# Editing a minibinder against an RloB-like protein

The target is an RloB-like protein from Bacillota.

Target sequence: MQFIKIKKGQIWCVYDKDSFPPEHFNGVEQRADNLNKENPELQYHTAWSNECIEFWFLLHFAYYTSNNHRTEYISFLNDKFSKLGIGKYQKNMKDIFKILMNNGNPKLAIRYAKRIIKNGQGKTPAEIAPGTKVYELVEELAKYLPEEIQNQFLEK

Starting minibinder: MADIPGIRQILAPFRFDEATPEDRANRELMARYVAELAEEVRDVDVDVAVRLSPDGRSPTEIVNIRPR

Every structure here is computed rather than measured, so read each effect on binding as a prediction.

## Trial 1: R27F

Problem: Quick sanity check on binder edit R27F: predicted gain, loss, or wash?

Solution: A wash. In the binder's second helix, R27 touches target Y15 and forms a salt bridge with target D16. Phenylalanine keeps only the Y15 contact, suggesting that the bridge is dispensable here. The starting design remains the incumbent, the best so far.

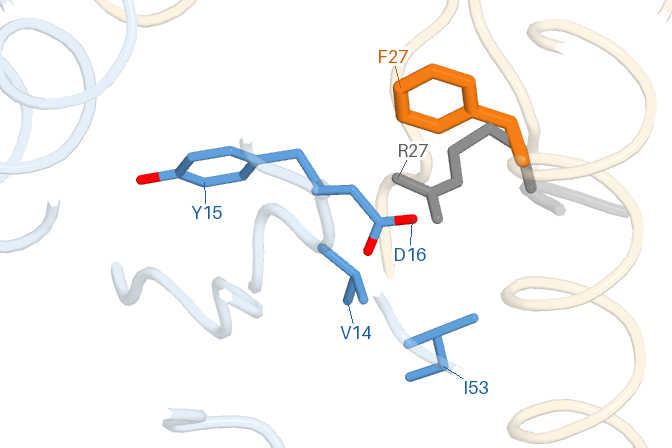
R27F beside target V14, Y15, D16 and I53, with the old side chain gray, the new one orange and target residues blue. Only one of the repeated predictions is pictured each time, with dashes for its possible hydrogen bonds; the text goes by what most predictions agree on, which may be fewer bonds.

## Trial 2: L37W

Problem: Does the L37W variant show enhanced predicted affinity over the incumbent?

Solution: No, comparable. Binder L37, in the second helix, rests against target F97, L141 and L145. Tryptophan also reaches target V138, A142 and F153, but leucine apparently covers this hydrophobic patch well enough, and it stays.

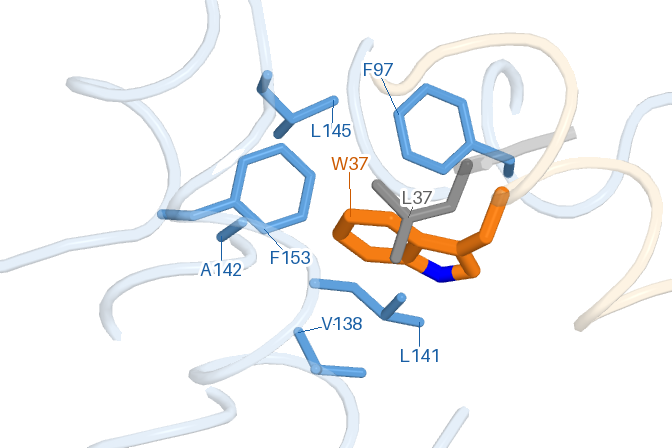
L37W among target F97, V138, L141, A142, L145 and F153.

## Trial 3: R27N

Problem: Good or bad for predicted binding: R27N?

Solution: Neither. The shorter asparagine gives up arginine's contacts with target Y15 and D16 and finds no lasting partner. Binder M30 now touches both residues, which may compensate. The incumbent stands.

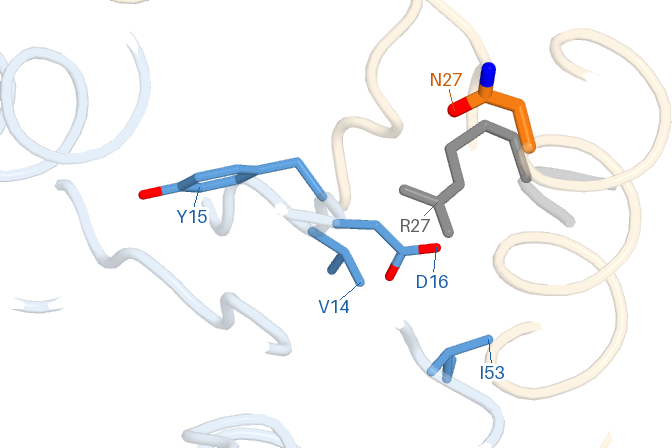
R27N near target V14, Y15, D16 and I53.

## Trial 4: P67F

Problem: Is modelled binding to the target enhanced by P67F?

Solution: No, essentially unaltered. In the binder's second strand, P67 only grazes target K7, K8 and G9. Phenylalanine makes a backbone hydrogen bond with target Q10 and meets W12, E140 and L141. The contacts don't explain why this brings no benefit, and the edit is dropped.

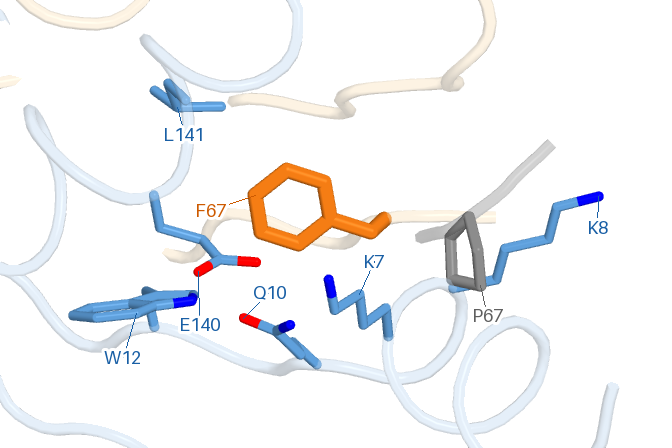
P67F with target K7, K8, Q10, W12, E140 and L141, the old binder overlaid on the new pose.

## Trial 5: F16D

Problem: Is predicted binding impaired by F16D?

Solution: No, it's preserved. Binder loop residue F16 leans on target F20, an aromatic contact that aspartate loses. Nearby binder E18 gains hydrogen bonds to target S19 and H24, possibly offsetting the loss. The incumbent keeps F16.

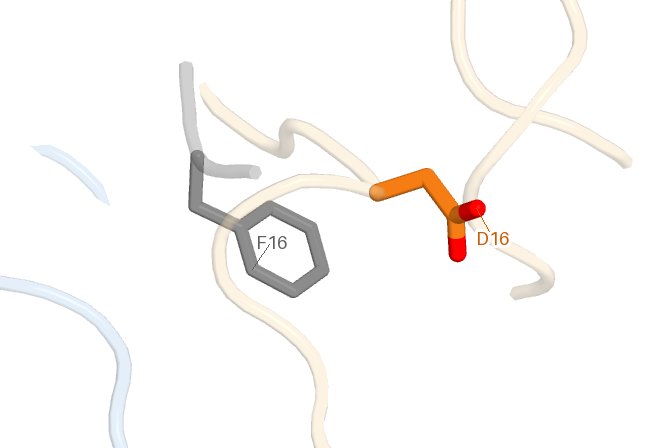
F16D with the old binder overlaid on the new pose and no target residue near enough to draw.

## Trial 6: I4L

Problem: In the computational model, does I4L tighten or loosen the complex?

Solution: Neither. Both side chains touch target I11 from the binder's opening loop, as suits hydrophobic residues of equal size. Binder G6 adds a backbone hydrogen bond to target Y44, but the incumbent stands.

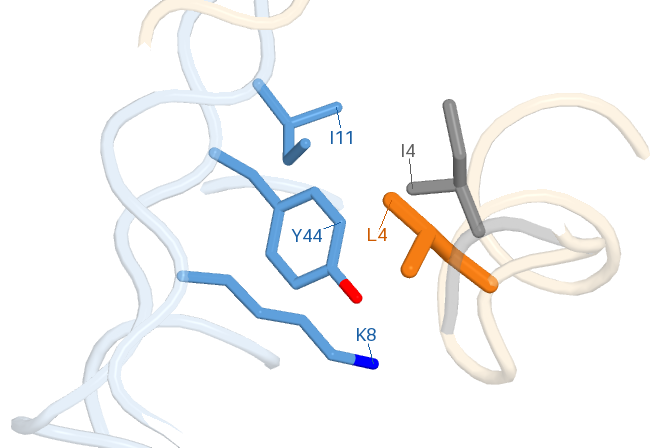
I4L beside target K8, I11 and Y44.

## Trial 7: M30E

Problem: Quick sanity check on M30E: predicted gain, loss, or wash?

Solution: Gain. From the binder's second helix, M30 contacts target V14, I53 and V134. Glutamate keeps I53 but sits near the like charge of target D16, so local chemistry doesn't explain the result. The benefit may arise elsewhere, as binder V34 now meets target L137 and binder N64 meets target I11. M30E is carried forward.

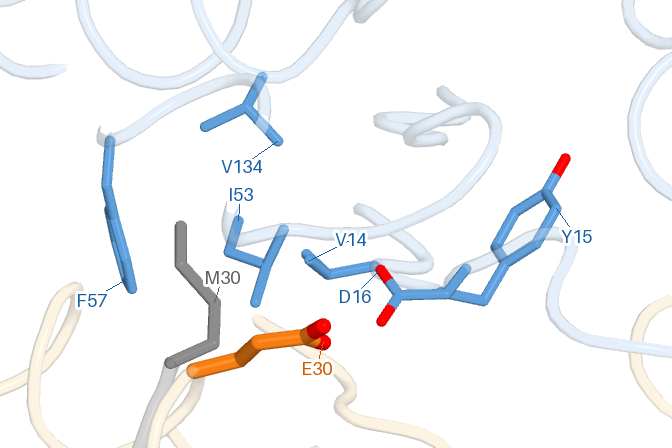
M30E among target V14, Y15, D16, I53, F57 and V134.

## Trial 8: E40L

Problem: Does the E40L variant show enhanced computed affinity over the incumbent?

Solution: No, comparable. At the end of the binder's second helix, E40 touches target I149, whereas leucine touches target F97. This looks like an even trade of hydrophobic partners, and E40 stays.

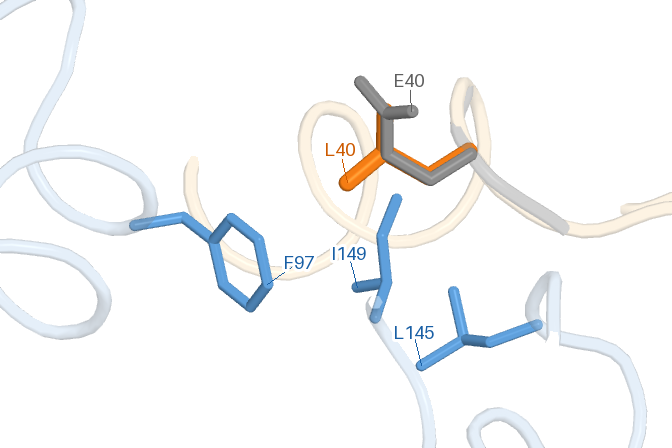
E40L near target F97, L145 and I149.

## Trial 9: I65R

Problem: Good or bad for modelled binding: I65R?

Solution: Bad. In the binder's second strand, I65 pairs its backbone with target Q10 and nestles against target W12 and L141. Arginine holds none of these contacts, and the binder shifts on the target. A long, charged side chain probably fits poorly in this hydrophobic spot, taking the strand pairing with it. I65 stays.

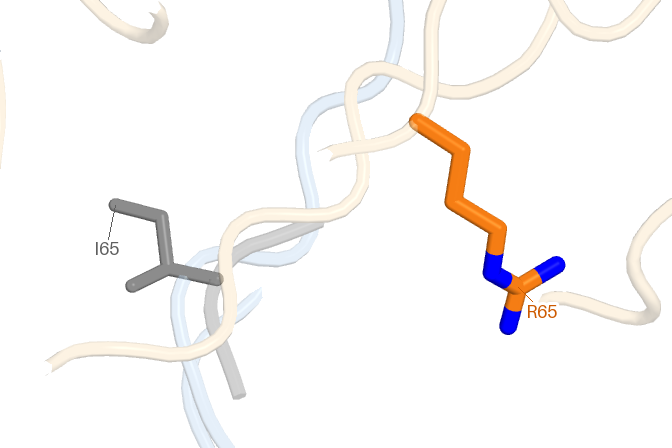
I65R with the old binder overlaid on the new pose and no target residue near enough to draw.

## Trial 10: E40Q

Problem: Is predicted binding to the target enhanced by E40Q?

Solution: No, essentially unaltered. Glutamine removes the charge and only brushes target I149, glutamate's partner, and the surrounding residues. Together with E40L, this suggests that binder position 40 contributes little. The incumbent stands.

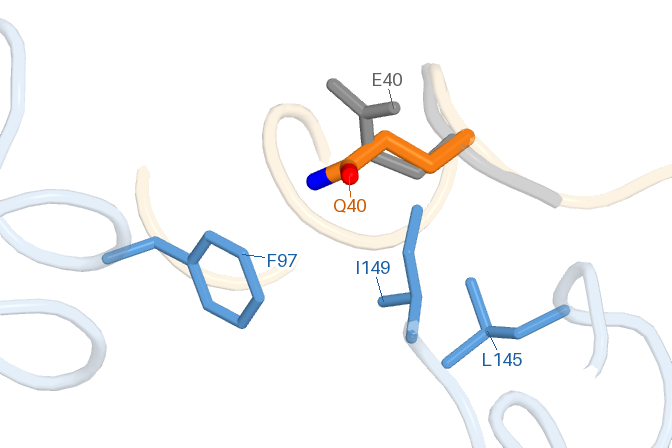
E40Q beside target F97, L145 and I149.

## Trial 11: E22M

Problem: Is computed binding impaired by E22M?

Solution: No, it's preserved. Early in the binder's second helix, E22 forms a salt bridge with target K91. Methionine lies against that same lysine, perhaps replacing the charge attraction with nonpolar contact. The edit is not kept.

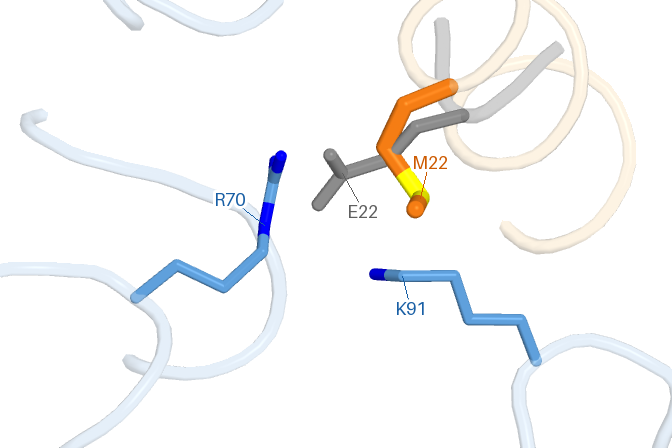
E22M with target R70 and K91.

## Trial 12: E61V

Problem: In the computational model, does E61V tighten or loosen the complex?

Solution: It tightens the modelled complex by a large margin. In the binder's second strand, both residues touch target V14 and hydrogen-bond to it backbone to backbone. Neighbouring binder T60 gains contact with target C13.

With so little change in contacts, the likely explanation is valine itself: its branched side chain favors a strand conformation and gives target V14 a nonpolar neighbour. E61V joins M30E in the incumbent.

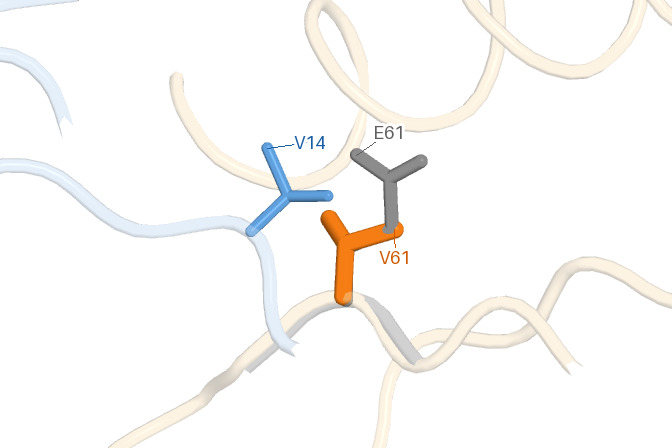
E61V beside target V14.

## Trial 13: P13W

Problem: Quick sanity check on P13W: predicted gain, loss, or wash?

Solution: A wash. In the binder's first helix, P13 touches target R31, and tryptophan extends that reach to V28, A32 and L35. However, binder I10 loses target A32, and binder Q9 loses its backbone hydrogen bond to target R31. The big ring may gain ground at its neighbours' expense, and it is not kept.

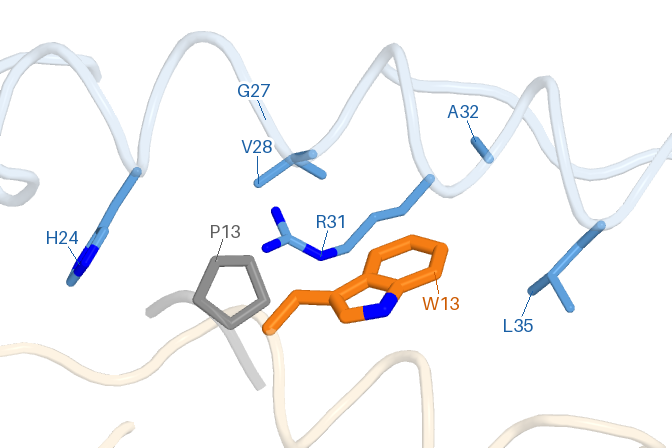
P13W with target H24, G27, V28, R31, A32 and L35.

## Trial 14: P13A

Problem: Does the P13A variant show enhanced predicted affinity over the incumbent?

Solution: Yes, enhanced. Alanine keeps proline's contact with target R31 and adds V28. Binder I7 gains a backbone hydrogen bond to target Y44, and binder Q9 meets target L35. Alanine suits a helix better than proline and lacks tryptophan's bulk, which may let the helix settle against the target. P13A is carried forward.

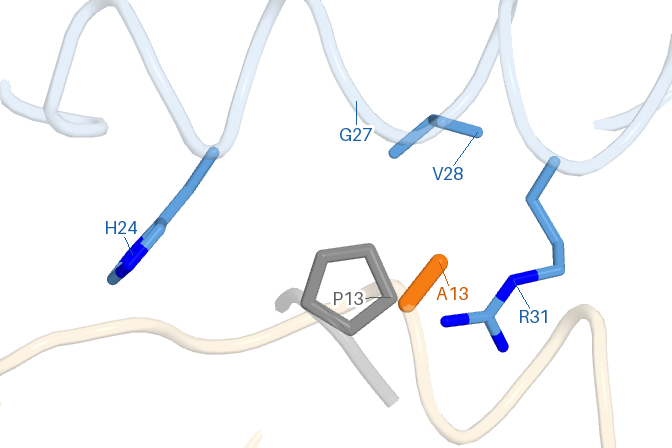
P13A with target H24, G27, V28 and R31.

## Trial 15: E36L

Problem: Good or bad for predicted binding: E36L?

Solution: Neither. From the binder's second helix, E36 touches target D95 and F97 and hydrogen-bonds to the backbone of I96 and F97. Leucine retains only nonpolar contact with F97. Removing a negative charge beside D95 may balance the lost bonds. E36 stays.

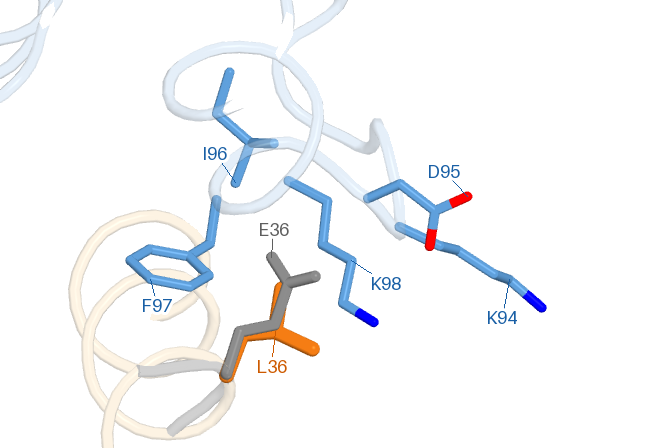
E36L beside target K94, D95, I96, F97 and K98.

## Trial 16: R27G

Problem: Is modelled binding to the target enhanced by R27G?

Solution: No, diminished. Glycine loses the salt bridge to target D16, and more distant contacts go too, including binder I7's hydrogen bond to target Y44. Phenylalanine and asparagine shed that bridge without penalty, so glycine's flexibility may be unsettling the helix. Those trials precede M30E, though, and arginine could matter more with that acid nearby. R27 stays.

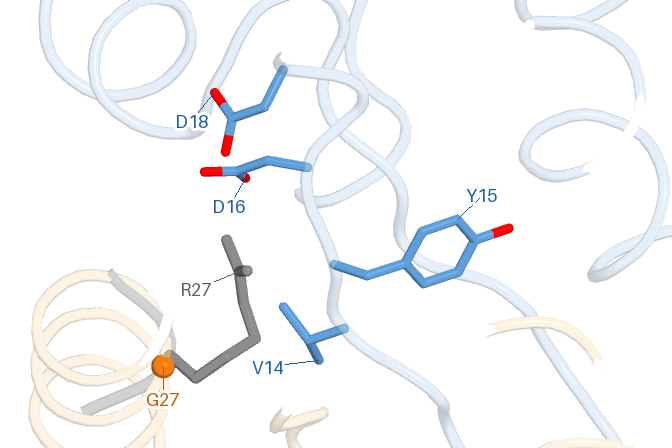
R27G near target V14, Y15, D16 and D18.

## Trial 17: V44R

Problem: Is predicted binding impaired by V44R?

Solution: Yes, impaired. In the binder's first strand, V44 rests on target Y144. Arginine keeps that contact and adds target P146, but binder I7 and I10 lose target Y44, and binder Q9 loses target L35. The larger, charged residue may disturb how the whole binder sits. The incumbent keeps V44.

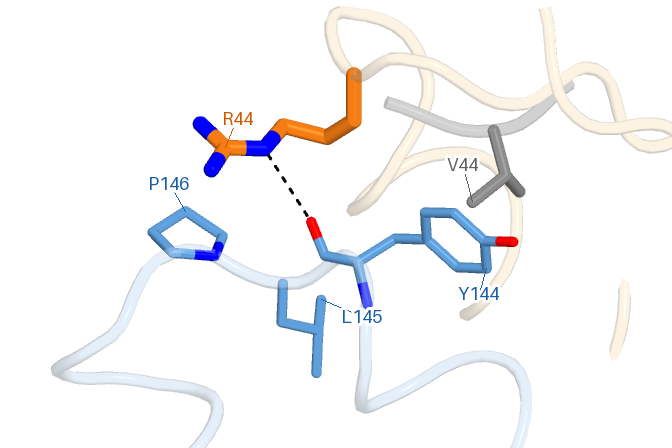
V44R with target Y144, L145 and P146, the old binder overlaid on the new pose.

## Trial 18: L29V

Problem: In the computational model, does L29V tighten or loosen the complex?

Solution: Neither. Leucine and valine both reach target F57 and K91 from the binder's second helix, so the smaller hydrophobic side chain appears sufficient. The incumbent keeps L29.

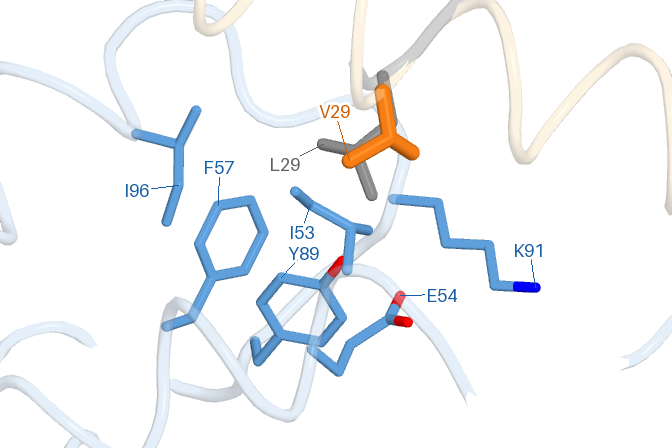
L29V among target I53, E54, F57, Y89, K91 and I96.

## The final design: P13A+M30E+E61V

The best design overall carries P13A+M30E+E61V and is predicted to bind far better than the start, with a confidently modelled interface.

Final sequence: MADIPGIRQILAAFRFDEATPEDRANRELEARYVAELAEEVRDVDVDVAVRLSPDGRSPTVIVNIRPR

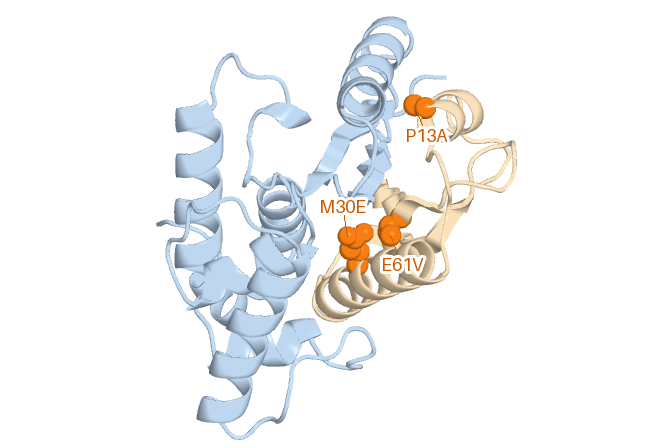
The whole final complex, with the target pale blue, the binder pale orange and the side chains of P13A+M30E+E61V as orange spheres.

## What this target wants from a binder

The predictions favor a binder strand that pairs with the target's own: binder V61, V63 and I65 make backbone hydrogen bonds with target V14, W12 and Q10, respectively. Branched hydrophobic side chains suit this stretch, and valine at 61 gives the largest predicted gain.

In the binder's first helix, the models favor small, helix-friendly alanine at 13, facing target V28 and R31. In the second, they prefer glutamate to methionine at 30, for unclear reasons, and accept either hydrophobic size tried at 29 and 37. Binder I10, F14 and Y33 also supply broad hydrophobic contact, with Y33 hydrogen-bonding to target W56, though no trial tests them.

Binder positions 4, 16, 22, 36, 40 and 67 tolerate the replacements tried, and extra aromatic bulk at 13, 37 or 67 adds contacts without improving predicted binding. The predictions argue against glycine at binder position 27, and against arginine in place of the binder's hydrophobic strand residues V44 and I65.